# Point mutations in a nanobody designed against a Thermoprotei PUA domain-containing protein

The target is a PUA domain-containing protein from Thermoprotei.

Target sequence: MVQRPSPKTLARLRAIADYQFFPGAGEVLVPDNARVLVSRNTGRVRAVVGDMGILASIRASDYRYILRYPGARLLHASTEPPLLRVFVANEVADEIRRGGNLFARHVLYIDEDLRPWDEVLIVDEDDRLCGVGRLLLSPSEILYFTRGVAVLTRDSEWSGGGVEG

Starting nanobody (VHH), numbered sequentially rather than by an antibody scheme: EVQLVESGGGLVQPGGSLTLSCAASGFTFDSSAMAWYRQAPGKKRELVAAISILGNTFYMDSVKGRFTISRDNAKNSVYLQMNSLRAEDTAVYYCARAATRAHRYASWGQGTLVTVSS

Predicted structure:
Amino acid sequence: MVQRPSPKTLARLRAIADYQFFPGAGEVLVPDNARVLVSRNTGRVRAVVGDMGILASIRASDYRYILRYPGARLLHASTEPPLLRVFVANEVADEIRRGGNLFARHVLYIDEDLRPWDEVLIVDEDDRLCGVGRLLLSPSEILYFTRGVAVLTRDSEWSGGGVEG
Amino acid sequence: EVQLVESGGGLVQPGGSLTLSCAASGFTFDSSAMAWYRQAPGKKRELVAAISILGNTFYMDSVKGRFTISRDNAKNSVYLQMNSLRAEDTAVYYCARAATRAHRYASWGQGTLVTVSS
């Protein structure tokens, strides 16, 4: 059920984003005109919905945001690099845009404050947003060992990226 | 208080070189990523190059191969070597403590003007 959040619900949703991402992220990810998808069974908010679709969902187990591409676009536009960003080589950027996972060997640079399990913005060498996903390795693991999957891509610029609940 | 003082800007011909320097104080330099940004007239400030706490470097595509960022933790200083300069490199260059989760906005110096013209 999609509805307008109460002022109390809006404040809670913004506080979660501020804690998870950075102070001020709540107003970006949960704008004044945002709507929320509420579970009929539990009454809990499951997603934040904007003009261009689902901005983010909320994971039931830990109540953390899971970004979709439209929400990632809002955070990308409101922040200066390298904040929240993982920079990929241009030669693999289109693979990310198509929804491919990001391997550590293709990462050129990364916001050093990111930690495993964070939601991260995958950008090309010109800071153009390619995709969004979950970081699996720490910045030092990525840059110094260069092995394995760095980001599990969840949503991307060119994916068939419809609304997913 | 964070203080960042840039120097080394000036007028240079296309194809020329300049070295920008930045002296930093008021924060733990050794535990901060540093960056150079630039702002041309009528354009948004943009990242040019970054250097991590551990010395890893990143360059925006427009300057890759021409610019080199470096740091000297003993002197609390960061440098930008600019080679093969082009007219489009004309901008005010800012030394910055890079934006992070804790510091959403970069902390900036006053800037140093680089003008590339024939």

All structures and outcomes here are predictions from modeled nanobody–target complexes, not measurements.

## 1. L54T

The L54T mutation in CDR2 is predicted to be harmless, ranking about level with the starting design. Leucine rests against target Y144, whereas the shorter threonine makes no consistent contact. Elsewhere, binder F58 gains contact with target E125, and binder M60 loses contact with target D126. The leucine's packing therefore appears dispensable. The starting sequence remains the working design, on which new mutants are built until one outranks it.

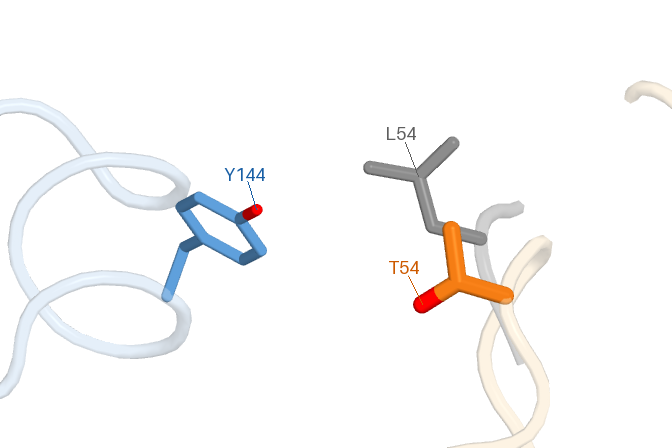
L54T beside target Y144, with the old side chain in gray, the new one in orange and the target in blue. Here and below, any dashes link polar atoms that lie close in one sampled model; the description keeps to bonds found in a majority of the models.

## 2. A33I

The CDR1 mutant A33I ranks far lower than the working design and is discarded. Alanine only grazes target Y109 and E112, and with isoleucine the complex cannot be modeled with confidence. A plausible inference is that the space beside these residues does not accommodate a bulky, branched hydrocarbon.

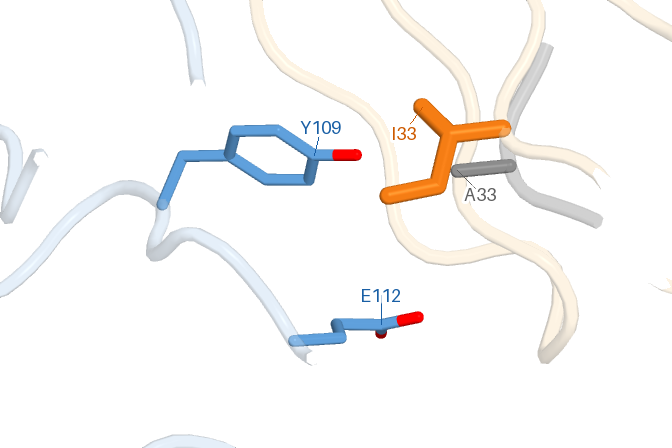
A33I with target Y109 and E112.

## 3. T100N

In CDR3, T100N leaves the ranking essentially unchanged. Asparagine, like threonine, makes only glancing contact with target L83 and D113. Binder F58 picks up target E125, while binder M60 parts from target D126. Both side chains are compact and polar, which may make them interchangeable beside an aspartate. The working design keeps T100.

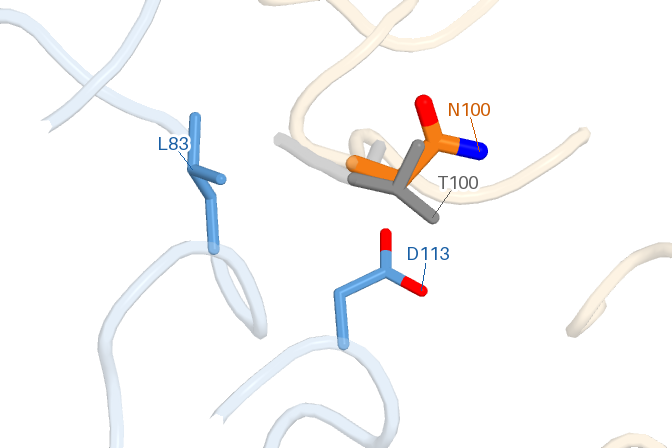
T100N with target L83 and D113.

## 4. A33S

The CDR1 mutation A33S is computed to be favorable. Where alanine merely brushes target Y109 and E112, serine forms a hydrogen bond to E112. The likely benefit is a hydroxyl that can donate to the carboxylate while adding very little volume.

Other contacts shift as well. Binder L47 meets target F87, binder F58 meets target E125, and binder D61 gains a backbone hydrogen bond to target D126. In exchange, target E112 loses its packing with binder S52 and its bond to the backbone of binder I53, and F58 leaves target L108. A33S is carried forward.

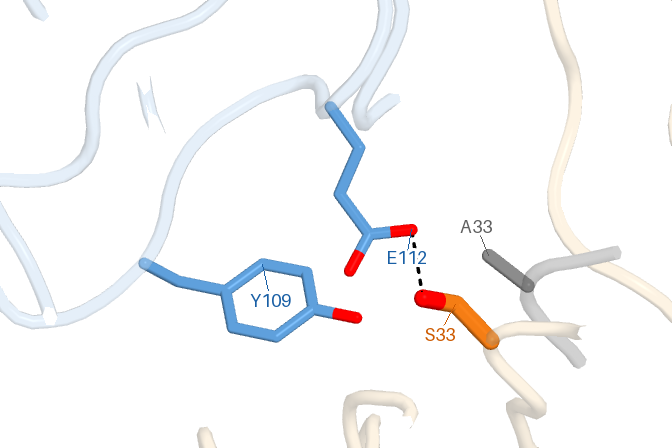
A33S with target Y109 and E112.

## 5. T100I

Introducing T100I into CDR3 is predicted to be very harmful. Threonine lies at the edge of contact with target L83 and D113, and the mutant yields no reliable binding arrangement. Isoleucine retains the branching of threonine but trades its hydroxyl for more hydrocarbon. Since asparagine is tolerated, this position may need polarity near the acidic target loop. T100 stays.

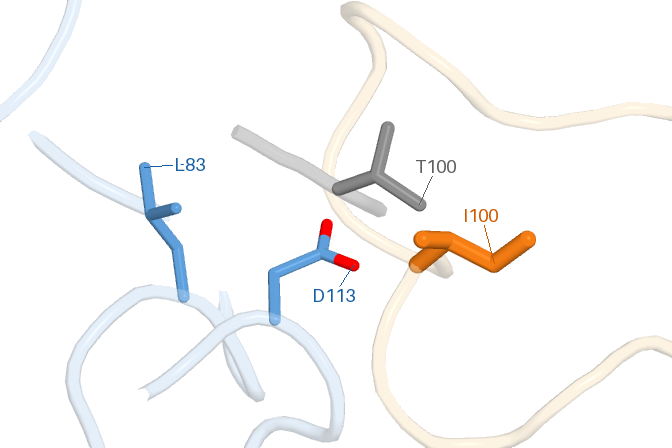
T100I with target L83 and D113.

## 6. T100Y

Tyrosine at the same position, T100Y, ranks far below the working design and is not kept. The light contact of threonine with target L83 and D113 gives way to a complex too uncertain to interpret. A hydroxyl on a large ring is apparently no substitute, suggesting that size matters along with polarity. Even a residue with little direct contact can be tightly constrained.

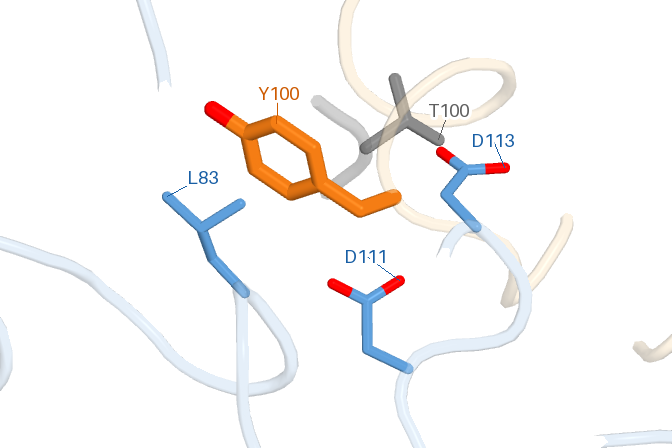
T100Y with target L83, D111 and D113.

## 7. S33K

The CDR1 mutation S33K is computed to be unfavorable. Lysine gives up the serine's hydrogen bond to target E112 and instead forms salt bridges with target D111 and D113, while binder L47 loses contact with target F87. The charge suits this acidic loop, but the new pairings presumably do not repay the lost interactions and the cost of fitting a long, flexible side chain. Serine is retained.

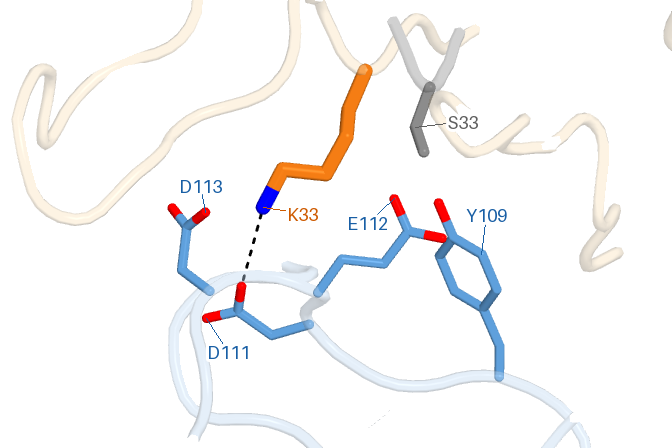
S33K with target Y109, D111, E112 and D113.

## 8. A102R

A102R, in CDR3, is predicted to be helpful. Alanine has no persistent partner, whereas arginine lies against target D113 and engages it through a salt bridge and a backbone hydrogen bond. Binder S52 regains its packing with target E112, binder I53 its backbone bond to E112, and binder F58 its contact with target L108. Binder D61 loses its backbone bond to target D126.

Unlike K33, this positive charge reaches the acidic loop from a previously idle position, which may explain the different result. The working design now carries A33S and A102R.

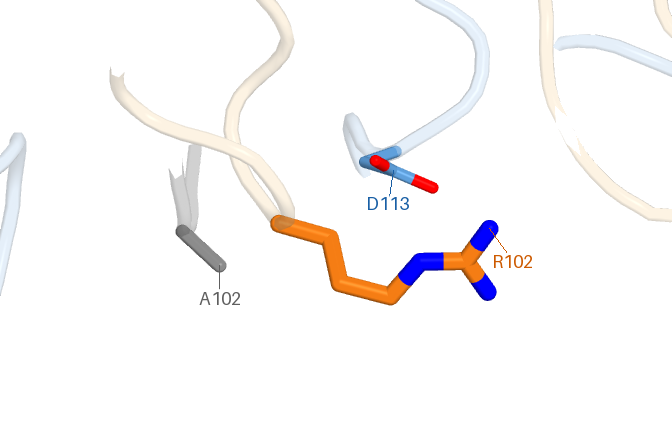
A102R with target D113.

## 9. A50D

With A50D in CDR2, the design ranks far lower. Alanine sits against target Y109, and aspartate preserves that contact while adding a hydrogen bond to the tyrosine. However, target E112 loses its hydrogen bonds with binder S33 and the I53 backbone, along with its packing against binder S52. A partly buried carboxylate near an acidic loop probably costs much more than the added bond returns. The mutation is dropped.

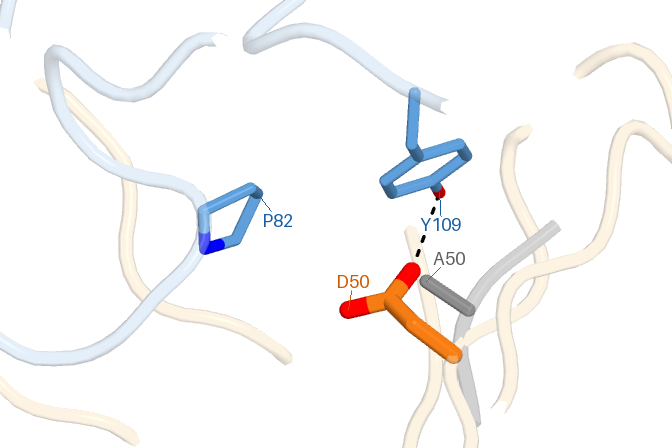
A50D with target P82 and Y109.

## 10. T57V

The CDR2 mutation T57V is computed to be neutral. Threonine and the similarly shaped valine both only skim target L108 and Y109, although binder S52 loses its packing with target E112 in the mutant. The hydroxyl at position 57 thus seems to contribute little, and the working design is left as it is.

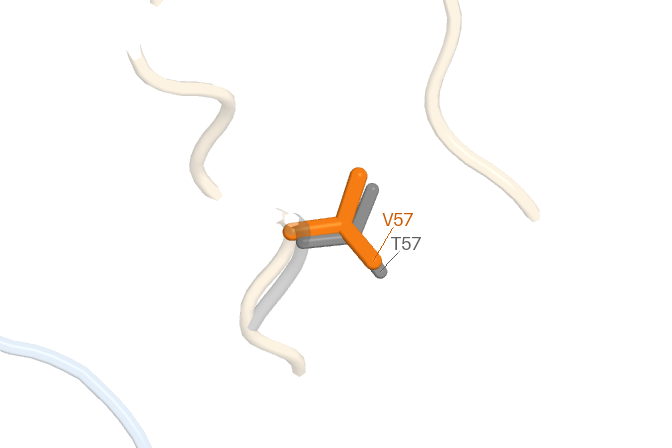
T57V, with no target residue near enough to be drawn.

## 11. R101H

The CDR3 mutant R101H ranks about the same as the working design. Arginine forms a salt bridge with target D118 and a hydrogen bond to the backbone of target Q20. Histidine instead bonds to the backbone of target F21 and nestles against target F21, L84 and L114. Both residues contact target D113 and make a backbone hydrogen bond to target D111.

The mutant also loses the backbone bonds from binder S52 to target Y109 and from binder I53 to target E112, plus the packing of S52 with E112. The added ring contacts may roughly offset these losses. R101 is kept.

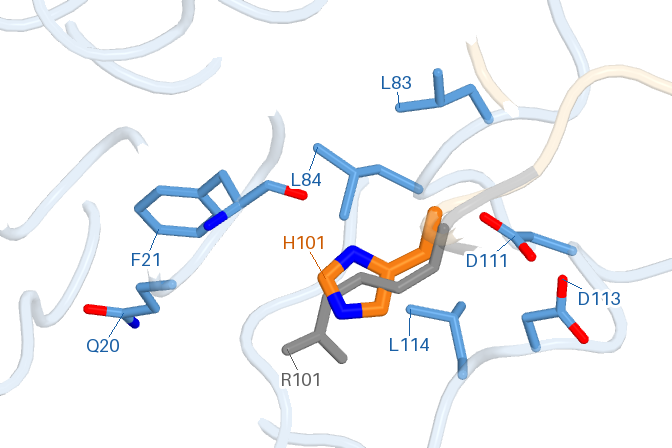
R101H with target Q20, F21, L83, L84, D111, D113 and L114.

## 12. Y105T

Y105T, in CDR3, is predicted to be harmful. Tyrosine has no stable target contact in the working design, and threonine only just reaches target E80, so the local contacts do not explain the result. Packing is lost elsewhere, between binder I53, F58 and M60 and target E112, L108 and D126, respectively. The tyrosine may help shape CDR3 and thereby seat the nanobody, and it remains in place.

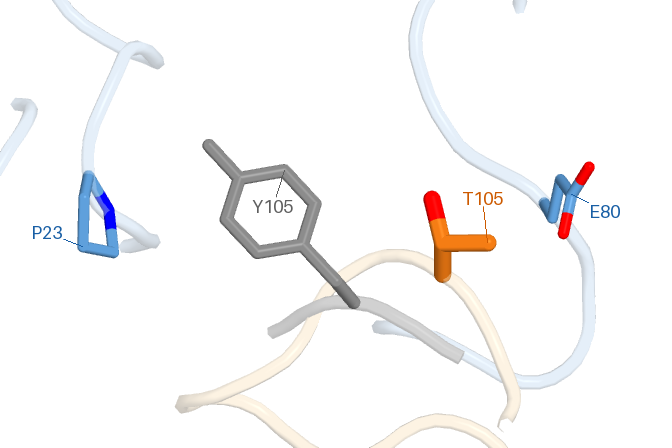
Y105T with target P23 and E80.

## 13. S33L

In CDR1, S33L is computed to be strongly unfavorable and is rejected. Leucine exchanges the hydrogen bond to target E112 for nonpolar contact with target P82 and Y109. Binder I53 no longer rests on E112, binder A98 leaves P82, and the main-chain hydrogen bond between binder A99 and target L83 disappears. Together with the isoleucine and lysine mutants, this suggests that large side chains at position 33 disturb the surrounding interface.

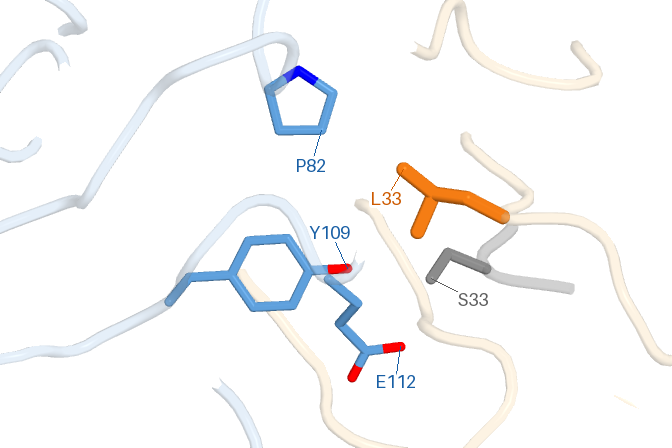
S33L with target P82, Y109 and E112.

## 14. F58A

The CDR2 mutant F58A ranks far lower than the working design. Phenylalanine covers a hydrophobic patch formed by the target strand residues F87, L108 and Y109. With alanine, the nanobody has no dependable placement on the target. A methyl group is presumably too small to span the patch, which points to the ring as an anchor. F58 is retained.

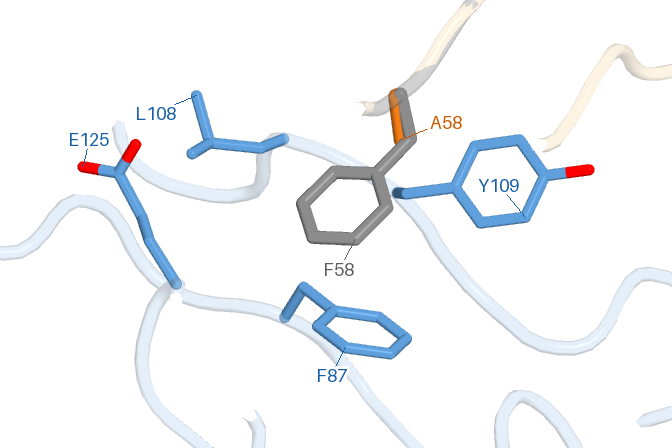
F58A laid onto the working design's pose, with target F87, L108, Y109 and E125.

## 15. R104P

The CDR3 mutant R104P ranks far higher than the working design. Arginine lies against target F22, and proline keeps that contact while also engaging target L83. The neighboring binder Y105 gains a hydrogen bond to the backbone of target P23.

A compact, nonpolar ring probably suits the phenylalanine and leucine better than a long, charged side chain does. Proline also restricts the backbone and may hold CDR3 in a shape that fits the target. R104P joins A33S and A102R in the working design.

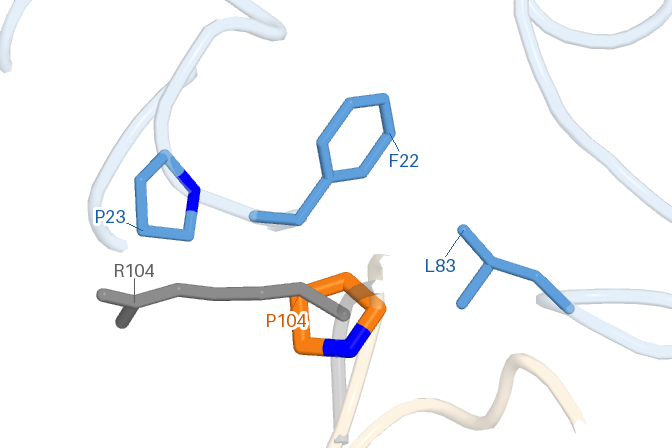
R104P with target F22, P23 and L83.

## 16. F58K

Placing lysine in CDR2 through F58K is predicted to be highly harmful. The working design has phenylalanine against target F87, L108 and Y109, whereas the mutant gives no trustworthy model of the complex. Lysine has length but lacks a flat aromatic face, and its charge is likely costly to bury on this patch, even with target E125 nearby. The mutant is set aside.

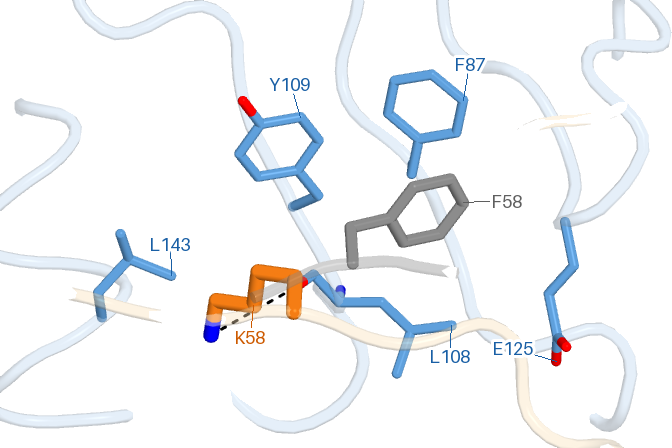
F58K with target F87, L108, Y109, E125 and L143.

## 17. F58R

Arginine at the same position, F58R, is computed to be very unfavorable. The packing against target F87, L108 and Y109 has no counterpart to inspect, because the mutant's placement is uncertain. Although the guanidinium group is planar and can stack on aromatic rings, it does not appear to replace phenylalanine here. The site seems to need both bulk and hydrophobicity, and F58 stays.

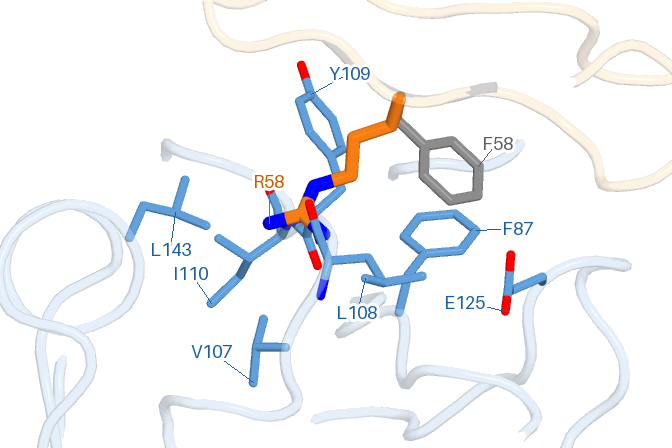
F58R laid onto the working design's pose, with target residues including F87, L108, Y109 and E125.

## 18. I53S

The CDR2 mutation I53S is predicted to be helpful. Isoleucine leans against target E112 and makes a backbone hydrogen bond to it. Serine preserves the backbone bond and replaces the packing with a side-chain hydrogen bond. Binder R101 also gains contact with target L114, and binder D61 stops pressing against the like-charged target E125. As at position 33, a small hydroxyl-bearing residue is probably a better partner for the carboxylate than a hydrocarbon. I53S is adopted.

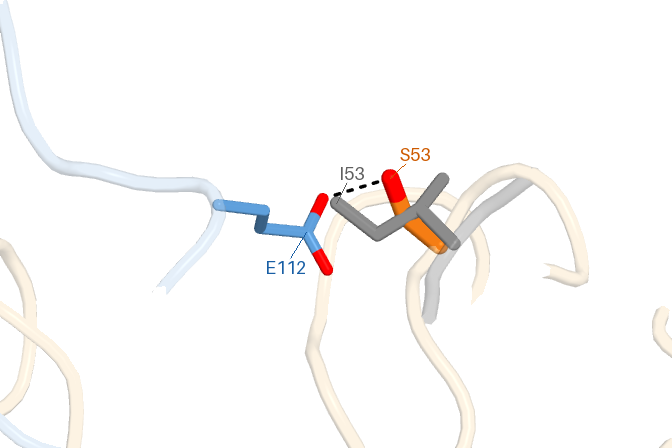
I53S with target E112.

## Final design and target preferences

The best design overall combines A33S, I53S, A102R and R104P, and it ranks far higher than the start, with a confidently modeled interface.

Final sequence: EVQLVESGGGLVQPGGSLTLSCAASGFTFDSSSMAWYRQAPGKKRELVAAISSLGNTFYMDSVKGRFTISRDNAKNSVYLQMNSLRAEDTAVYYCARAATRRHPYASWGQGTLVTVSS

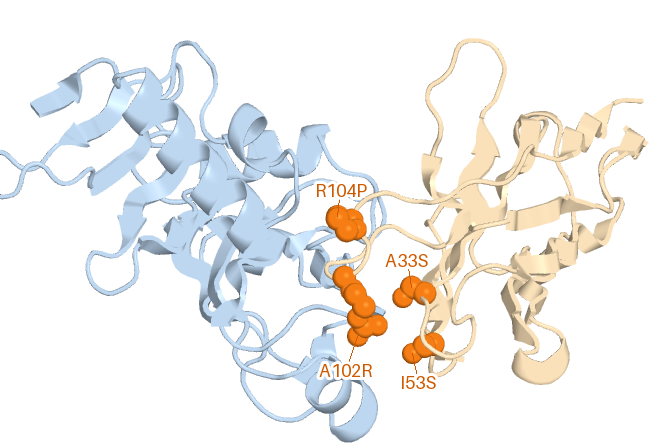
The final complex, with the target in pale blue, the binder in pale orange and the side chains that differ from the start as orange spheres.

On the target's nonpolar surfaces, the predictions favor hydrophobic rings. Binder F58 covers target F87, L108 and Y109, and alanine, lysine and arginine all rank far lower there. Proline at binder position 104, against target F22 and L83, gives the largest predicted gain. Tyrosine is preferred to threonine at the adjacent position 105, where it bonds to the backbone of target P23 in the final model.

At the acidic target loop from D111 to D113, the predictions favor small hydrogen-bond donors and a well-placed positive charge. Serines at binder positions 33 and 53 bond to target E112, and arginine at 102 pairs with target D113. Binder position 100 suits a compact polar residue, with threonine bonding to D113 in the final model. Binder positions 54, 57 and 101 each tolerate the one alternative tried.

The models disfavor large side chains at binder position 33, hydrophobic or aromatic ones at 100, aspartate in place of the small alanine at 50, and loss of the aromatic ring at 58. A new salt bridge or hydrogen bond is not enough by itself, as K33 and D50 show. Tighter binding is expected when a side chain fits the available space and keeps target E112 hydrogen-bonded to the binder.